# Nanobody swaps against an Alphaproteobacteria NUDIX hydrolase

Target sequence: MQVARQIAALPFRHEDDGTVRVLLVTSREAKRWIIPKGWPWPGCDDWLGAAHEAREEAGIIGRMAPTALGSFVYEKRRSTSIIPVRVTVYLLEVTDMLDDWPEKHERQRAWFTPAEAAQAVDVPGLKAMLQSVADLARSARL

Starting nanobody, numbered sequentially along the chain: QVQLVETGGGLVQPGGSLRLSCTASGFSIKYYFLTWYRQAPGKQRELVAVIDGATGETNYTDSVRGRFTISRDNTKNMVYLQMNSLKPEDTAVYYCNVYRNSSWGQGTQVTVSS

Backbone model:
């Protein structure tokens, strides 16, 4: 069985006090905290597609790591079925934030500590990934 | 109102070059991803190239990589597609767009023929 595939950006920034924050957005319909994600662009490298999703959904500009951080799986509801979706995640170090962006009026965005972000999201694989970022940030490896 | 107007198409022999231009109005390209798409007769519209107006990062579909170059000029609000080493399979109407804009311009015809 083919697993559907999406791409995502995990946006982060360094704070002046040496800590790290991650940015989450709300989903459009359920208003649940997630990271910016979407379907791959055919013919486009996934890391650049992820940067585009972050621009559209969260209004952010930054440096993308072209090597994936990892992936997580979630279940997407379709009309009469539930399908697994694998989401490949790329780190995005945020360098600028726009005041106006395409999905500004459809989504909220907010900064969290990695531990707070892990608590805020619902998907178990994404929770685990965010906890890994908390561990990397605590050991100064991010 | 968001508008993107394509120019620069024409008839060219295989191996030749063309430069397409896209004039954007109603928004600043600096903050958006800009695209070139093409549509050959009987085919679906396909992505050719993308540029991040903010960072200048680019990407290309495999069939044009190394032959086509997308670029932009944020001060003129223009996007370009330099097409080199043209092949008959590049024949199509070429469209410029900003991602998720549902309105397409008229496009510009590129014909590669002996």
């Amino acid at each position: 069985m083919q697993v559907a595939r999406q791409i995502a950006a995990l946006p982060f920034r360094h704070e002046d006090d040496g800590t790290v924050r991650v940015l989450l957005v709300t989903s459009r319909e359920a208003k649940r905290w997630i990271i910016p994600k979407g379907w791959p662009w055919p013919g486009c490298d996934d890391w650049l597609g992820a940067a585009h999703e972050a621009r559209e959904e969260a209004g952010i500009i930054g440096r993308m790591a072209p090597t994936a951080l990892g992936s997580f799986v979630y279940e997407k509801r379709r009309s009469t079925s539930i399908i697994p979706v694998r989401v490949t995640v790329y780190l995005l170090e945020v360098t600028d934030m726009l005041d106006d962006w395409p999905e500004k009026h459809e989504r909220q965005r907010a900064w969290f500590t990695p531990a707070e972000a892990a608590q805020a999201v619902d998907v178990p694989g994404l929770k685990a990934m965010l906890q890994s970022v908390a561990d990397l940030a605590r050991s100064a490896r991010l | 109102q968001v508008q993107l107007v394509e120019t620069g198409g024409g008839l060219v022999q295989p191996g030749g070059s063309l430069r397409l231009s896209c004039t954007a109005s109603g928004f600043s390209i600096k903050y958006y991803f800009l695209t070139w798409y093409r549509q050959a007769p009987g085919k679906q519209r396909e992505l050719v190239a993308v540029i991040d107006g903010a960072t200048g990062e680019t990407n290309y579909t495999d069939s044009v990589r190394g032959r086509f170059t997308i670029s932009r000029d944020n001060t003129k609000n223009m996007v370009y597609l330099q097409m080199n080493s043209l092949k008959p399979e590049d024949t199509a109407v070429y469209y410029c767009n900003v991602y998720r804009n549902s309105s397409w311009g008229q496009g510009t015809q590129v014909t590669v023929s002996s």

All structures and effects on binding here are computed predictions, not measurements.

## Round 1: Y31D

From what the model says, Y31D likely diminishes binding. In CDR1, aspartate keeps the tyrosine's backbone hydrogen bond to target R55 and its contact with target L98. Elsewhere, binder N59 loses its hydrogen bond to the backbone of target D45, which may account for the decline.

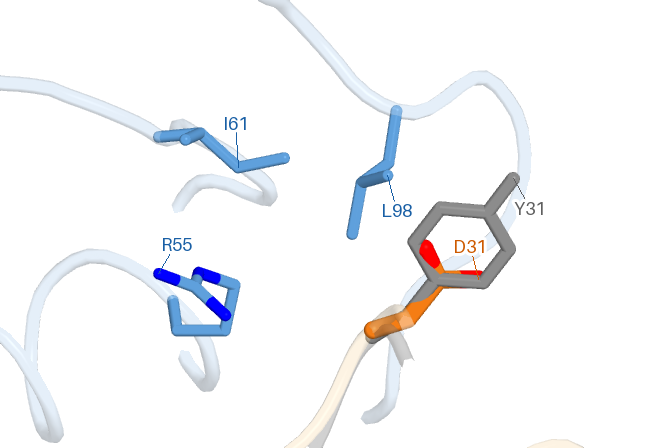
Y31D near target R55, I61 and L98, with the old side chain gray, the new one orange and target residues blue. Dashes in these pictures mark polar contacts in a single prediction; the discussion ignores those that don't recur across predictions.

## Round 2: Y31D+V50T

In silico, Y31D+V50T should lower affinity sharply. The model cannot place this variant reliably. Since Y31D alone costs less, suspicion falls on CDR2, where threonine brings a hydroxyl to the spot at which valine meets the ring of target W41.

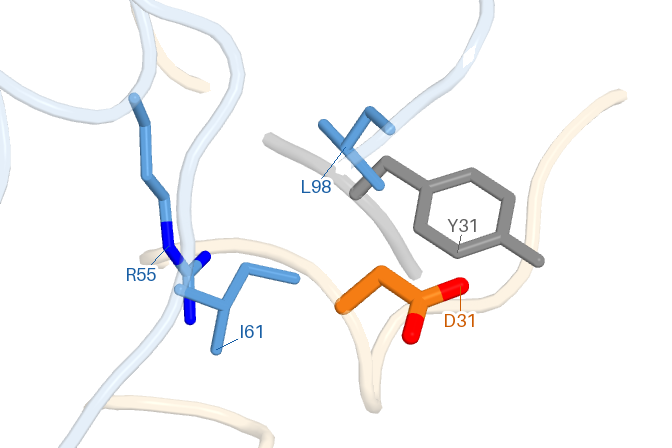
Y31D beside target R55, I61 and L98.

## Round 3: G53A

G53A is a predicted improvement and becomes the template. Neither residue at this CDR2 position touches the target consistently, but binder Y31 gains contact with target I61. The benefit may be indirect, with alanine restricting a loop that glycine leaves flexible.

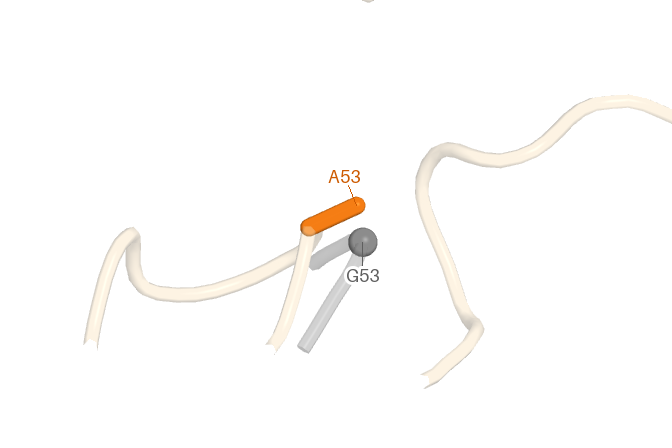
G53A, with no target residue near enough to draw.

## Round 4: F33E+N59D+R100V

The computed affinity of F33E+N59D+R100V is far below the template's, and its position on the target is uncertain. In the template, F33 of CDR1 lies against target W41, L48, A51, H52 and R55. N59 of CDR2 hydrogen-bonds to target D45, and R100 of CDR3 forms salt bridges with target E56 and E103. The swaps put charge on a largely hydrophobic patch, set one aspartate beside another and remove the bridging charge. Any of these could hurt.

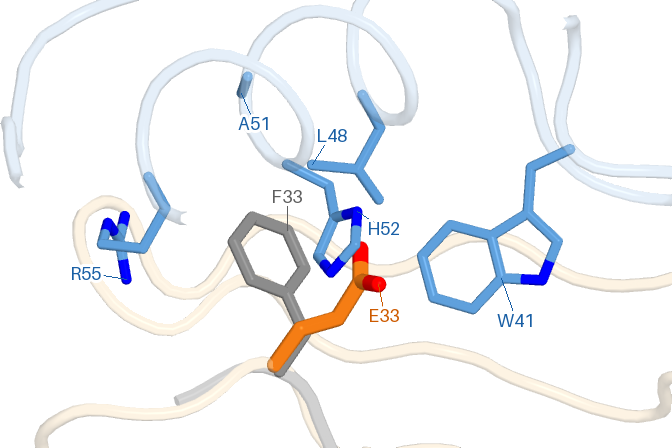
F33E laid onto the earlier design's pose, with target W41, L48, A51, H52 and R55.

## Round 5: Y99L

Y99L gives lower predicted affinity than the template. Leucine in CDR3 still reaches target W41 and H52, as tyrosine does, but binder F33 loses touch with W41. Poorer packing around that tryptophan may be the cost in this setting.

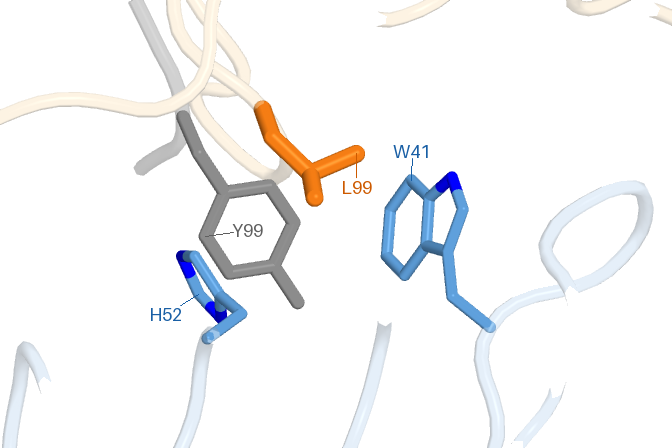
Y99L with target W41 and H52.

## Round 6: F33L+A54Y

F33L+A54Y is modelled as much weaker than the template, with no dependable placement. Leucine keeps binder position 33 hydrophobic but lacks the flat ring that lies along the target helix. In CDR2, tyrosine may be too bulky where alanine meets target I61. The two effects cannot be separated.

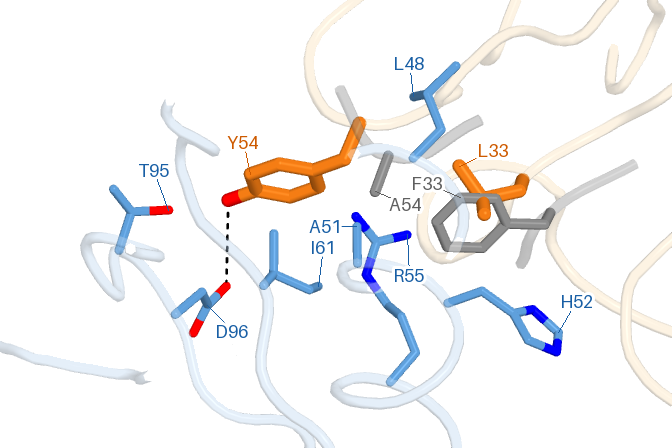
F33L and A54Y with target L48, A51, H52, R55 and I61.

## Round 7: Y32E+F33Y+E57M

By the model's account, Y32E+F33Y+E57M likely weakens binding greatly. No trustworthy complex emerges. In the template, Y32 only grazes target R55, while E57 of CDR2 rests on target W47. F33Y keeps the ring, but its hydroxyl may fit poorly on the helix, although the other swaps could equally be responsible.

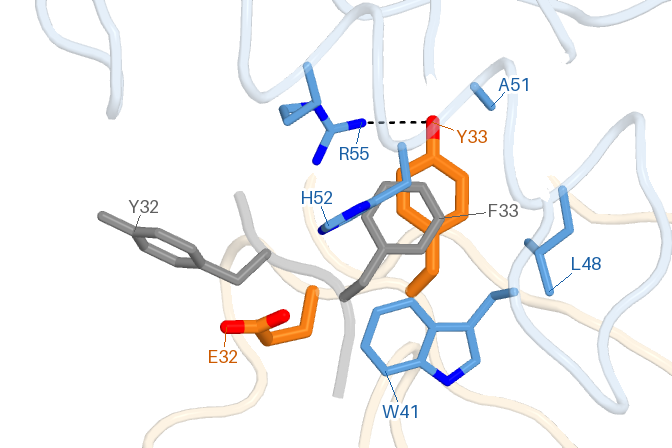
F33Y and Y32E near target W41, L48, A51, H52 and R55.

## Round 8: F33T+T55S+R100P

In silico, F33T+T55S+R100P should reduce affinity steeply, and the binding geometry is unresolved. Binder T55 in CDR2 has only marginal contact with target I61 and G62 to lose. Likelier liabilities are the missing F33 ring and the proline, which removes R100's salt bridges and constrains the CDR3 backbone.

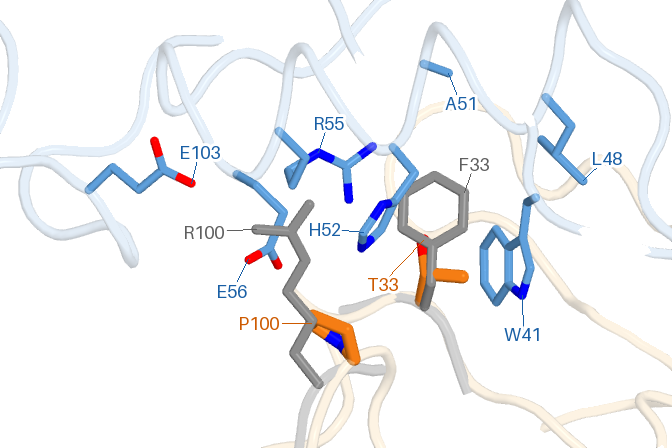
F33T and R100P laid onto the earlier design's pose, with target W41, H52, R55, E56 and E103.

## Round 9: V50T+A54S

V50T+A54S is predicted to be a large regression from the template. The model finds no convincing way to dock it. Both swaps add hydroxyls at nonpolar contacts, V50 with target W41 and A54 with target I61. The result echoes round 2, though V50T is again accompanied by another swap.

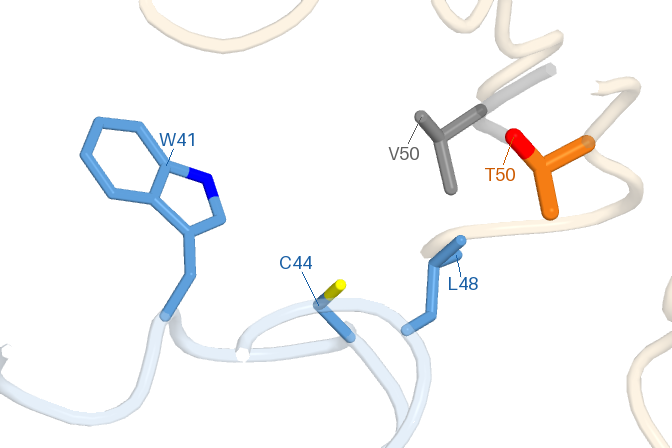
V50T with target W41, C44 and L48.

## Round 10: Y32I+F33M+A54H

Expected affinity for Y32I+F33M+A54H is much lower than the template's, again without a reliable arrangement. Y32 has little contact to give up. Flexible methionine may not reproduce F33's fit on the helix, and histidine may crowd target I61, but no swap is tested alone.

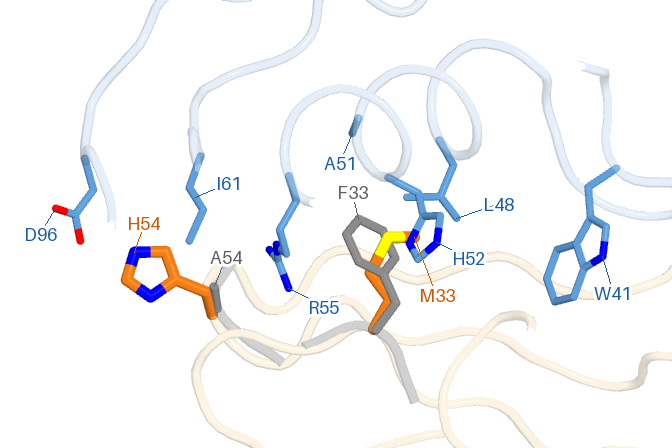
F33M and A54H with target W41, L48, H52, R55 and I61.

## Round 11: T55V+E57Q+Y99L

T55V+E57Q+Y99L has higher predicted affinity and becomes the template. Binder V55 settles against target G62, which threonine only brushes. Q57 retains the contact with target W47, reaches R63 and M64, and hydrogen-bonds to the M64 backbone. Glutamine's amide can donate a hydrogen bond, which glutamate's carboxylate cannot.

L99 stays on target W41 and H52. Binder F33, T35 and V50 all leave W41, while R100 gains it and V50 meets target L48. Because Y99L alone is unfavorable, the CDR2 pair probably supplies the gain, though leucine may behave differently in their company.

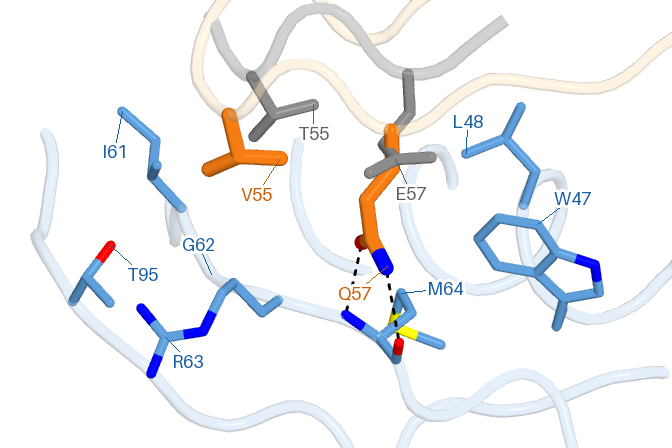
E57Q and T55V with target W47, I61, G62, R63 and M64.

## Round 12: V50K+N59A

V50K+N59A is computed to be far weaker than the template. K50 keeps valine's contact with target L48, adds C44 and hydrogen-bonds to H52, and binder R65 gains a salt bridge with target D45. However, A59 touches target D45 and L48 without asparagine's hydrogen bond to the D45 backbone. Binder Y31 also loses target I61, and R100 loses target W41. These losses, perhaps with the cost of burying lysine, appear to outweigh the additions.

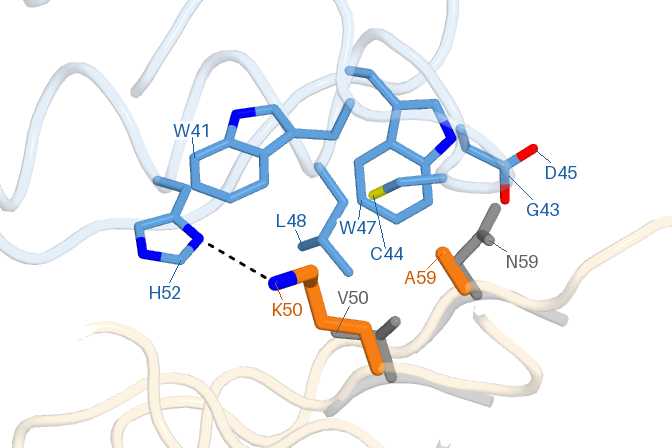
N59A and V50K with target C44, D45, L48 and H52.

## Round 13: N59Y

The model suggests that N59Y diminishes binding severely. Tyrosine lies against target D45, W47 and L48, but the hydrogen bond to the D45 backbone disappears, and binder framework residue L47 loses target G43. As in round 12, broader packing seems a poor substitute for asparagine's polar contact.

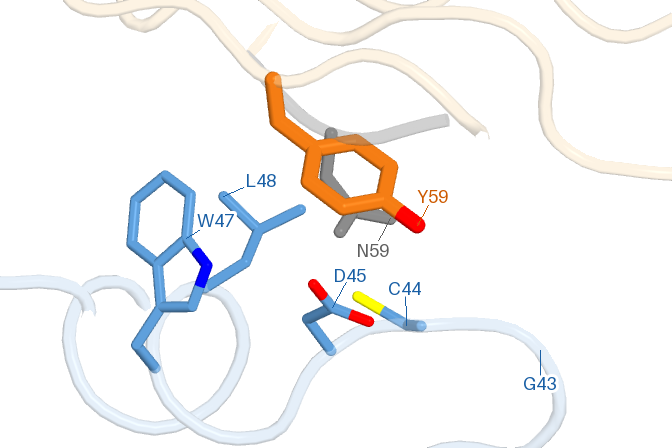
N59Y with target G43, D45, W47 and L48.

## Round 14: Y32K+R100K

In silico, Y32K+R100K should raise affinity, and it becomes the template. K32 gives up tyrosine's faint contact with target R55 and makes no steady replacement. K100 preserves what arginine does in the preceding template, lying against target W41 and H52 with a salt bridge to E53. The contacts do not explain the gain or assign it to either swap.

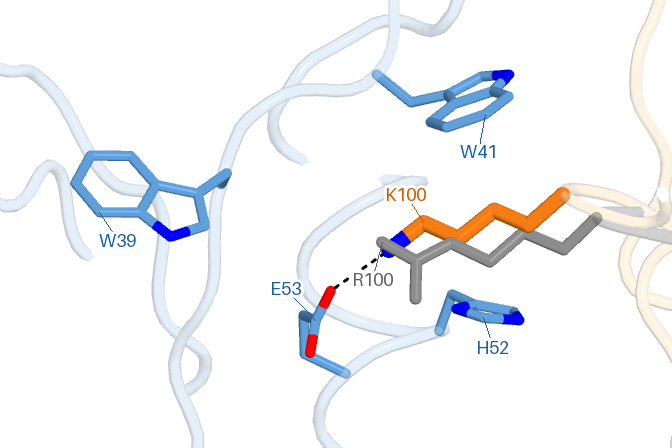
R100K with target W39, W41, H52 and E53.

## Round 15: F33S+D52G+L99M

F33S+D52G+L99M is a major predicted regression from the template, and the model cannot settle on a complex. Serine removes the ring from the target helix, glycine removes the salt bridge between CDR2's D52 and target R55, and methionine replaces leucine at target W41 and H52. Losing the ring and bridge together is a plausible cause.

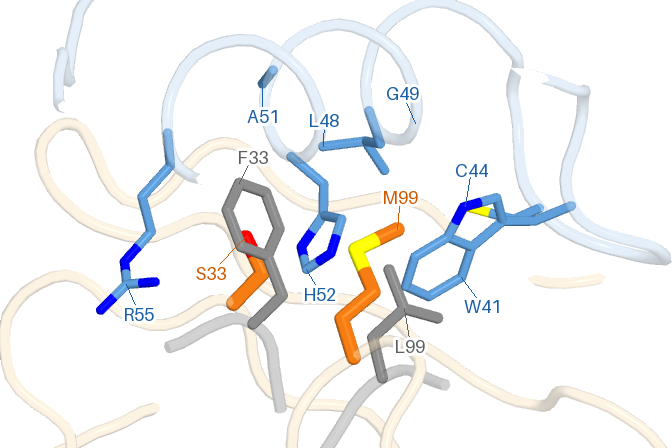
L99M and F33S with target W41, L48, A51, H52 and R55.

## What this target wants

The best design is the round 14 template, carrying Y32K+G53A+T55V+E57Q+Y99L+R100K. It is predicted to bind far better than the start, with a confidently modelled interface.

Final sequence: QVQLVETGGGLVQPGGSLRLSCTASGFSIKYKFLTWYRQAPGKQRELVAVIDAAVGQTNYTDSVRGRFTISRDNTKNMVYLQMNSLKPEDTAVYYCNVLKNSSWGQGTQVTVSS

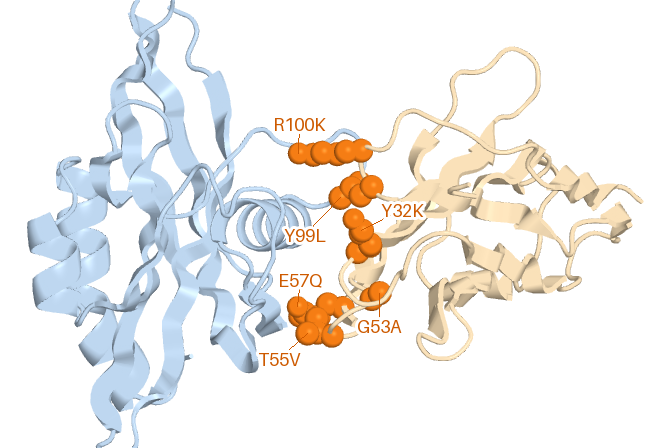
The final complex, with the target pale blue, the binder pale orange and side chains that differ from the start as orange spheres.

The predictions favor keeping binder F33 against target L48, A51, H52 and R55, with binder D52 supplying an acid for R55. Every variant that replaces F33 fares much worse, though each carries other swaps. Binder Y31 adds a backbone hydrogen bond to R55 and covers target I61 and L98.

In CDR2, they favor compact nonpolar residues at 50, 53, 54 and 55, and amides that reach the target backbone: Q57 to M64 and N59 to D45. In CDR3, hydrophobic L99 and positive K100 cover target W41 and H52, with the lysine paired to target E53. From the framework, Y37 hydrogen-bonds to target W41, and L47 rests on target G43 and C44.

The clearest single swaps to avoid are N59Y and Y31D. Evidence from combined swaps also argues against polar residues at binder position 50 and polar or bulky ones at 54. Extra contacts are not enough in these predictions when they come at the expense of N59's hydrogen bond.